Researcher: A phenylalanine on a helix lies amid the site we are addressing on NrdI, the class Ib ribonucleoside-diphosphate reductase assembly flavoprotein from Bacillaceae.

The target is: MLIVAYASLTGNVRRFIASLDGFESIEISSDTVIKSPFVLITYTTGKGQTPREVVHFLERGDNSKNLKGVIGSGNRNWGRNFCKGAKSVSSFYNVPLIHEFEMSGSLDDISIVTDKLKELKGRCKIDKMDTTE

The starting binder, a nanobody, is: QLQLVESGGGLVQAGGSLRLSCTASGRVGAMGWFRQGPGKEREFVALISNRGRSTYYADSVKGRFTISRDNAKNTLYLQMNSLKSEDTAVYYCAAQGDGSSSDYVDVYWGKGTRVTVSS

This is the structural model for those sequences.
């Protein structure tokens, strides 16, 4: 089971999540615990920063051990800082940066993310079979 | 404002050991080591959580490198054993802010320390 964990400030990520079908989603807080594999979708800032609640969530318990990838929301007007706060999480925790989208995302973004999450869900299933010993 | 200063790099024979240090000038959260070899992109080496309870390693260094931190000294370490020529790189210290003074967290990078492993 692959969970979509997300952080949203102004509603952009919530609107994106509302368009994703077939995945259980959880809006995170600093006290959220997720014991299943998950992908994080997070907003970012024009200064290339990560939301504090994301950092605290990932440091809580073993949450970061279940992180399988990151998706960022940002604004391309930020240039080199576009989704940099999500890139930082990807780099620090050594997980794929699966996708980057602007604001609440396009229909193409939803399609791409849906396909990538289905592929990742299949990999998590294979990994469980590999650990039967 | 926040500064990270690496030290401990140098020339070492294959099979040898080296210990890197990185001192932060202020409060930080998670810290990590990254490296960039000649003509390569910067790559992840190791990460340690704010309280030091969780550590993560790239597959290429597992069992040979150990990350640790001493929060009283505001210092991050990387013990590198059984060094190989492919470990030759500039090693960078990185840290996240701890979120105590802002709703948003920056990432800070040191200037790097060079490690050369001779065969």
């Amino acid at each position: 089971m692959l969970i979509v964990a997300y952080a949203s400030l102004t509603g952009n990520v919530r609107r994106f999540i509302a368009s994703l079908d077939g995945f259980e989603s959880i809006e995170i807080s600093s006290d959220t615990v997720i014991k299943s594999p998950f992908v994080l979708i997070t907003y970012t800032t024009g200064k290339g920063q990560t939301p504090r609640e994301v950092v605290h969530f990932l440091e809580r318990g073993d949450n970061s051990k279940n992180l399988k990838g990151v998706i960022g929301s940002g604004n391309r007007n930020w240039g080199r800082n576009f989704c940099k706060g999500a890139k930082s999480v990807s780099s620090f925790y050594n997980v794929p940066l699966i996708h980057e989208f602007e604001m609440s995302g396009s229909l193409d973004d939803i399609s791409i993310v849906t396909d990538k999450l289905k592929e990742l869900k299949g990999r998590c299933k294979i990994d469980k079979m590999d650990t039967t010993e | 404002q926040l500064q990270l200063v690496e030290s401990g790099g140098g020339l070492v024979q294959a099979g040898g050991s080296l210990r890197l240090s990185c001192t932060a000038s202020g409060r930080v959260g998670a810290m990590g080591w990254f490296r960039q070899g000649p003509g390569k992109e910067r790559e992840f080496v190791a990460l340690i959580s704010n309280r030091g309870r969780s550590t993560y390693y790239a597959d290429s260094v597992k069992g040979r490198f150990t990350i640790s931190r001493d929060n009283a000294k505001n210092t991050l370490y990387l013990q590198m054993n059984s060094l190989k020529s492919e470990d030759t790189a500039v090693y960078y210290c990185a840290a996240q802010g701890d979120g105590s003074s802002s709703d948003y967290v920056d990432v800070y990078w040191g200037k790097g320390t060079r490690v050369t492993v001779s065969s």

Modeller: That is target Phe92, which binder Phe34, Leu47 and Ala94 help surround. Every structure and binding effect here is computed rather than measured. Numbering runs sequentially along each chain, without an antibody scheme.

Researcher: The first round mutates binder Ser49 to Thr. What happens?

Modeller: It is predicted to improve binding and is kept. Serine has no stable target contact, while threonine just grazes target Glu59. Its extra methyl may fill a little space, though so light a contact explains little.

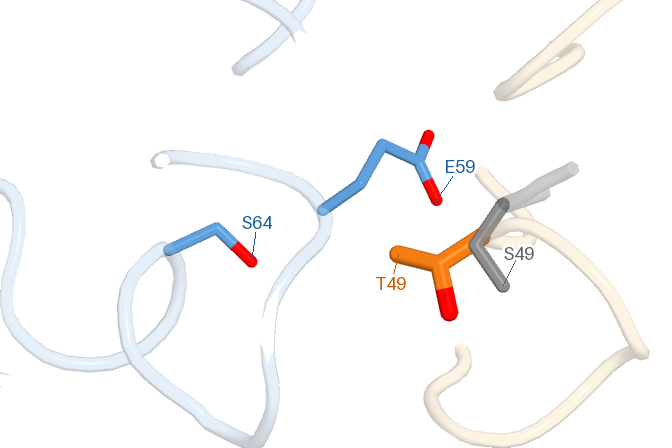
Binder Ser49 to Thr, with the old side chain gray, the new one orange, and target Glu59 and Ser64 blue. These views use one predicted model apiece and draw its polar contacts as dashes; the discussion ignores those that don't recur across predictions.

Researcher: What about Asn50 to Tyr together with Gln96 to Leu?

Modeller: The pair outperforms the running best in silico, and both carry forward. Binder position 50 keeps its backbone hydrogen bond to target Glu59. Gln96 lies against target Val55 and Phe92, whereas leucine meets Phe92 and Tyr93. A nonpolar side chain plausibly suits those rings, but neither mutation can be credited alone.

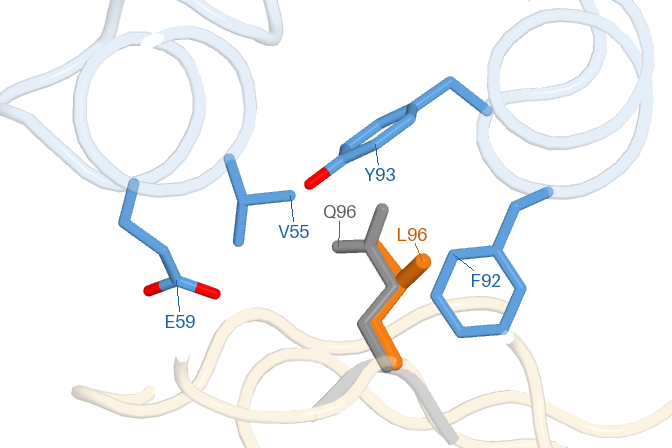
Binder Gln96 to Leu, with target Val55, Glu59, Phe92 and Tyr93.

Researcher: And Gly99 to Gln?

Modeller: It scores below the running best. The backbone hydrogen bond to target Arg52 survives, but binder Asp103 loses its salt bridge to that arginine, and binder Asp98 its backbone bond to target His56. Glycine may permit a loop shape that glutamine disturbs.

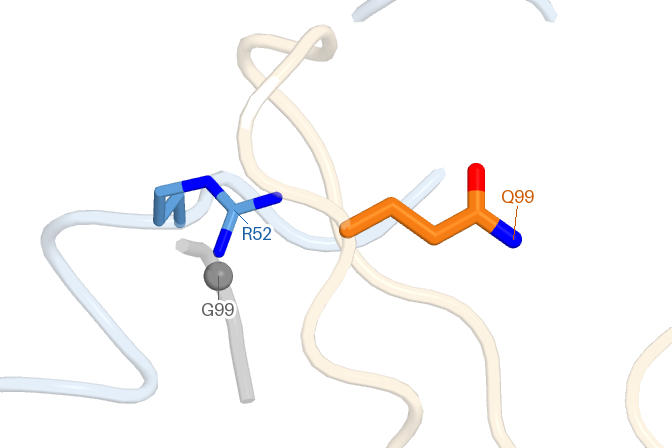
Binder Gly99 to Gln beside target Arg52, with the old binder laid onto the new pose.

Researcher: How do Tyr50 to Phe and Tyr104 to Phe fare together?

Modeller: They come out about level in the prediction, so the tyrosines stay. The backbone bond to target Glu59 persists, and binder Phe104 still rests on target Thr45 and Gln49, adding Tyr43. Neither hydroxyl appears essential.

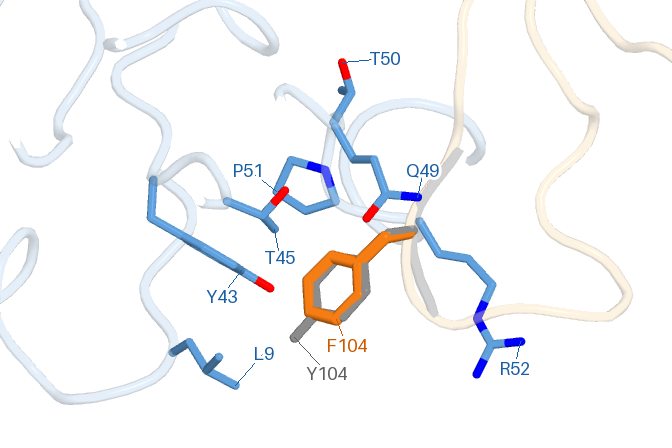
Binder Tyr104 to Phe, with target residues including Tyr43, Thr45 and Gln49.

Researcher: What does Gly29 to Ile do?

Modeller: It is predicted to weaken binding. Glycine only brushes target Glu59, while isoleucine presses against Val55 and Glu59. However, binder Ala30, Asp98 and Gly99 lose their backbone hydrogen bonds to the target, suggesting that the bulk displaces both loops.

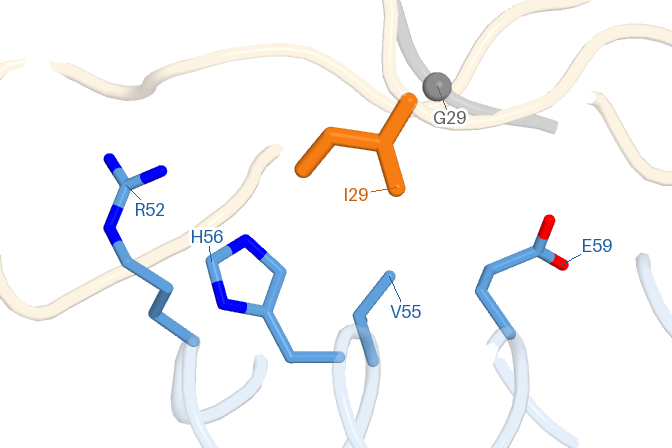
Binder Gly29 to Ile, with target Arg52, Val55, His56 and Glu59.

Researcher: And Asp98 to Ile?

Modeller: That comes out far behind in the prediction. The backbone hydrogen bond to target His56 disappears, and isoleucine finds no lasting partner. A branched, nonpolar side chain may favor a different backbone shape.

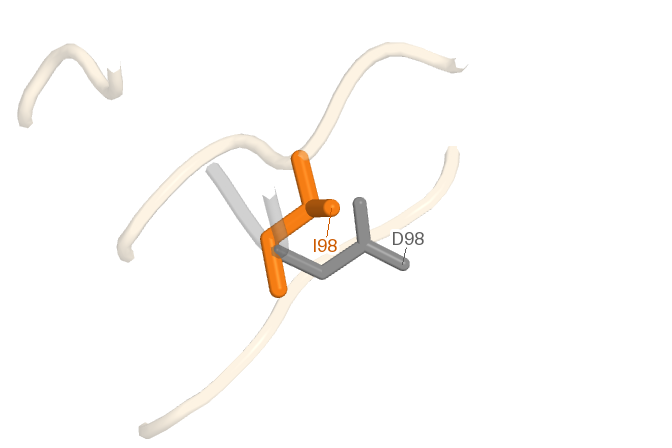
Binder Asp98 to Ile, with no target residue close enough to draw.

Researcher: What about Gly29 to Lys?

Modeller: It underperforms the running best in silico. Lysine lies against target Val55 and Glu59 but forms no salt bridge with the glutamate. As with isoleucine, the added contact may not repay the cost of accommodating a side chain.

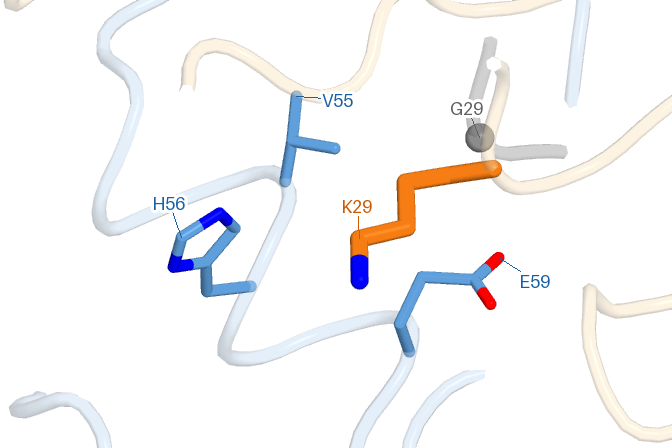
Binder Gly29 to Lys, with target Val55, His56 and Glu59.

Researcher: How does Arg53 to Asp fare?

Modeller: It is predicted to impair binding. Arginine rests on target Gly61 and forms a salt bridge with Asp62, whereas aspartate holds neither. It is probably too short, and its charge is poorly suited to an acidic partner.

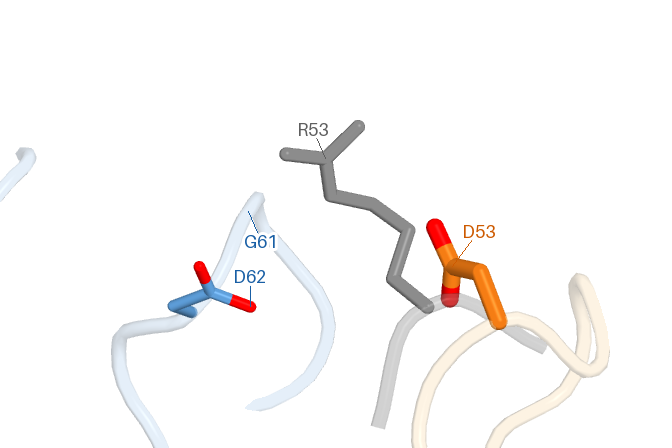
Binder Arg53 to Asp, with target Gly61 and Asp62.

Researcher: And next door, Ser54 to Asp?

Modeller: This scores below the running best. Aspartate keeps serine's contact with target Lys65 and adds a salt bridge to it, but also sits near target Asp62. Repulsion between the acids may outweigh that attraction.

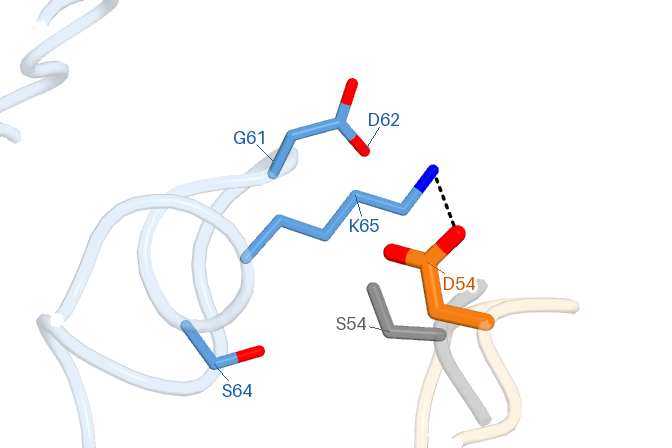
Binder Ser54 to Asp, with target Gly61, Asp62, Ser64 and Lys65.

Researcher: What comes of Gly29 to His?

Modeller: It is predicted to weaken binding greatly. Histidine leans on target Glu59, which glycine hardly reaches. The contacts don't explain so large a drop, though losing glycine's small size or flexibility could contribute.

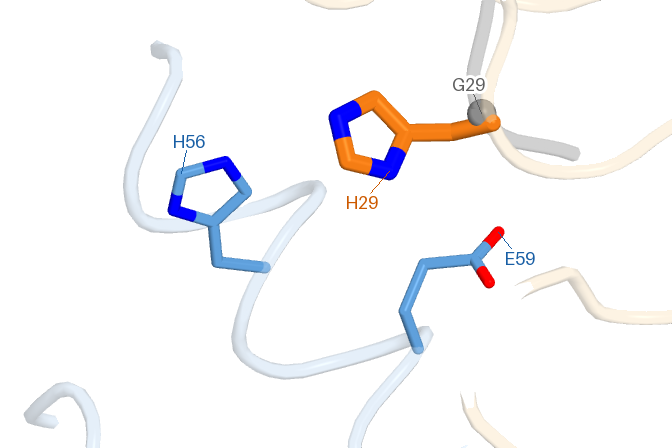
Binder Gly29 to His, with target His56 and Glu59.

Researcher: And Ser54 to Asn?

Modeller: It comes out ahead in the prediction and joins the running best. Asparagine stays against target Lys65 and adds a hydrogen bond to the backbone of target Gly61. It is about aspartate's size but neutral, suggesting that this spot rewards hydrogen bonding without negative charge.

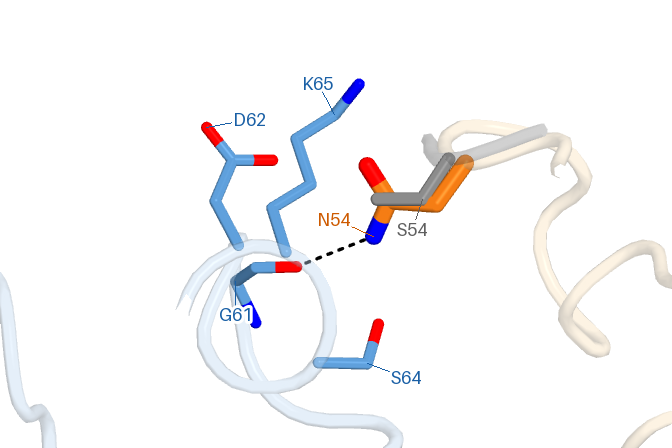
Binder Ser54 to Asn, with target Gly61, Asp62, Ser64 and Lys65.

Researcher: With binder Asn54 in place, what does Gly29 to Ile do?

Modeller: It scores far below the running best. Isoleucine again meets target Val55 and Glu59, and binder Asp98 and Gly99 again lose their backbone bonds to target His56 and Arg52. Crowding remains a plausible cause.

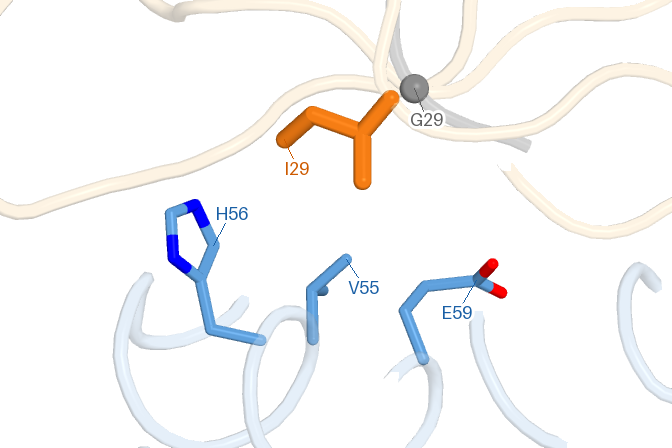
Binder Gly29 to Ile, with target Val55, His56 and Glu59.

Researcher: What about Ala94 to Glu with Val105 to Ala?

Modeller: The pair underperforms badly in silico, and the binder cannot be placed reliably. Beforehand, binder Ala94 touches target Phe92, while binder Val105 pairs backbones with target Thr50 and nestles against Thr50 and Val55. Burying a charge or shrinking the valine could each hurt, but this round cannot separate them.

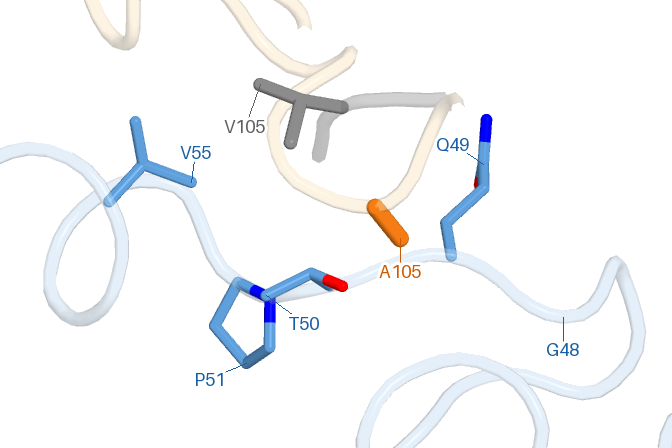
Binder Val105 to Ala, laid onto the earlier design's pose, with target residues including Thr50 and Val55.

Researcher: And Leu47 to Lys?

Modeller: It is predicted to impair binding severely. Lysine still contacts target Phe92 and Tyr93, but probably brings charge into a nonpolar patch. Binder Tyr50 and Tyr56 also lose their hydrogen bonds to target Glu59 and Ser64, respectively.

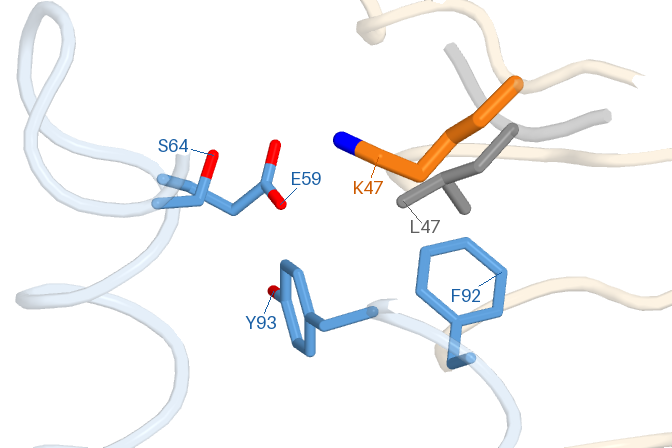
Binder Leu47 to Lys, with target Glu59, Ser64, Phe92 and Tyr93.

Researcher: How does Val107 to Asp fare?

Modeller: It is predicted to strengthen binding and is carried forward. Both side chains touch target Phe92, and aspartate gains no salt bridge, so the local contacts don't explain the result. Elsewhere, binder Arg53 gains a hydrogen bond to the backbone of target Gly61 and regains its salt bridge with Asp62, which may contribute.

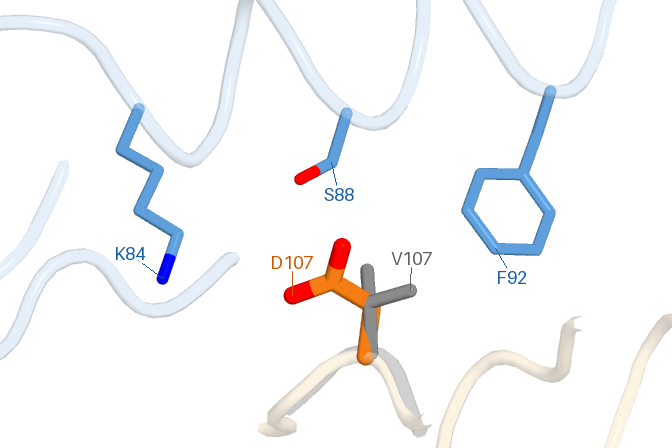
Binder Val107 to Asp, with target Lys84, Ser88 and Phe92.

Researcher: What about Gly97 to Leu?

Modeller: It comes out far behind in the prediction. Glycine skims target Val55, while leucine makes no consistent contact. Binder Asp98 trades its backbone bond to target His56 for another hydrogen bond, and binder Ser102 loses its backbone bond to target Arg52. The loop seems to rearrange around the bulk.

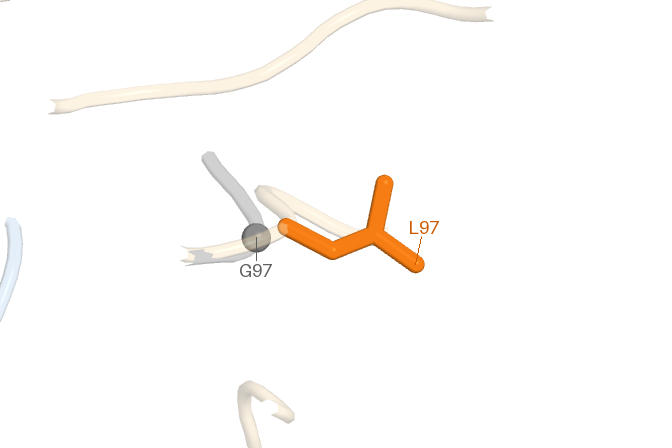
Binder Gly97 to Leu, with no target residue close enough to draw.

Researcher: And Asp103 to Asn?

Modeller: Predicted binding is essentially unchanged, so aspartate stays. The backbone pairing with target Arg52 holds, and a hydrogen bond replaces the salt bridge. The charge therefore looks dispensable.

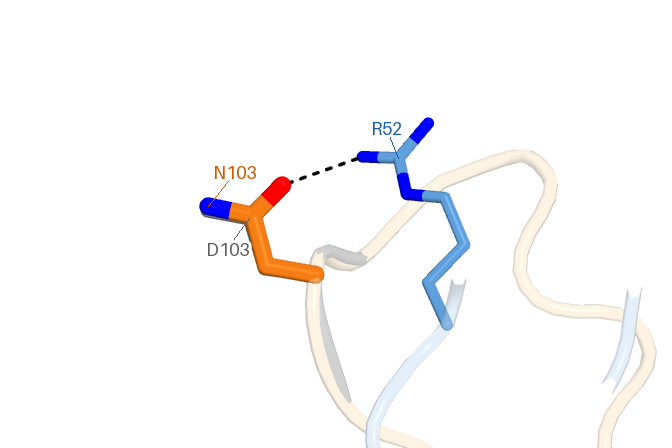
Binder Asp103 to Asn, with target Arg52.

Researcher: What do Tyr56 to Lys and Tyr104 to Arg do together?

Modeller: They score far below the running best. Binder position 56 gives up packing and hydrogen bonds with target Ser64 and Lys65, bonding instead to the backbone of target Tyr93 and Asn94. Binder Arg104 keeps target Thr45 and Gln49 but loses Tyr43, and binder Phe34 and Phe44 come off target Phe92. Losing either ring could be responsible.

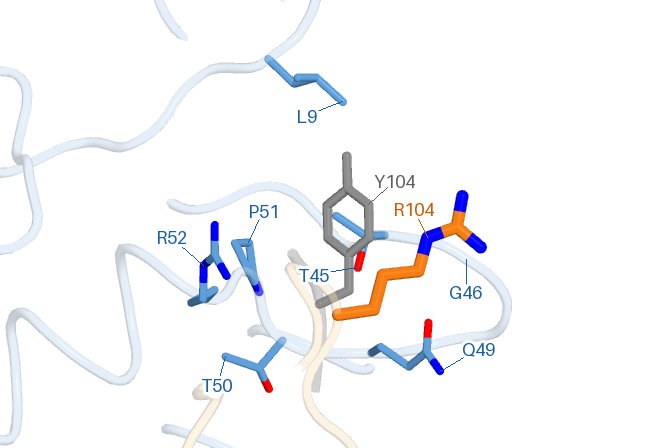
Binder Tyr104 to Arg, with target residues including Thr45, Gln49 and Arg52.

Researcher: Which design is best overall?

Modeller: The one combining Ser49 to Thr, Asn50 to Tyr, Gln96 to Leu, Ser54 to Asn and Val107 to Asp. It far outperforms the start in silico, with a confidently predicted interface.

Its sequence is: QLQLVESGGGLVQAGGSLRLSCTASGRVGAMGWFRQGPGKEREFVALITYRGRNTYYADSVKGRFTISRDNAKNTLYLQMNSLKSEDTAVYYCAALGDGSSSDYVDDYWGKGTRVTVSS

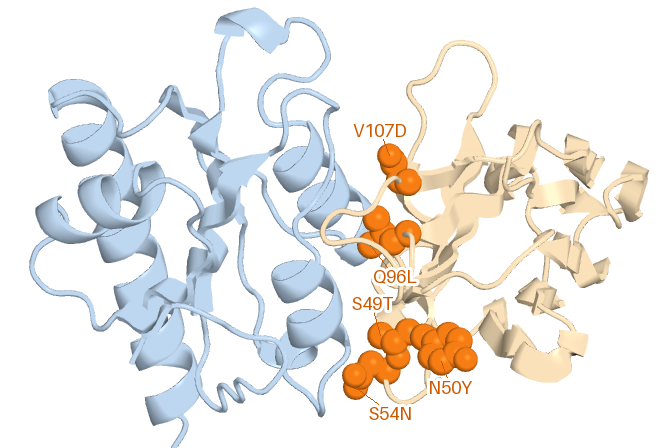
The final complex, with the target pale blue, the binder pale orange, and side chains that differ from the start as orange spheres.

Researcher: So what does this target want from a binder?

Modeller: The predictions favor a largely nonpolar cradle for target Phe92 and Tyr93, built from binder Phe34, Phe44, Leu47, Ala94, Leu96 and Trp109. Charge nearby depends on position: aspartate is favored at binder 107, while lysine at 47 is best avoided, as is Glu94 combined with Ala105.

Along target Glu59 to Lys65, they favor binder Thr49, a positive Arg53 and a neutral, hydrogen-bonding Asn54, with no aspartate at 53 or 54. Aromatic rings at binder 56 and 104 are preferred to a pair of basic side chains.

They also favor preserving the long binder loop whose backbone bonds to target Thr50, Arg52 and His56. That means keeping binder Asp98, allowing aspartate or asparagine at 103, and leaving glycine at 29, 97 and 99, even where a larger side chain would touch more of the target.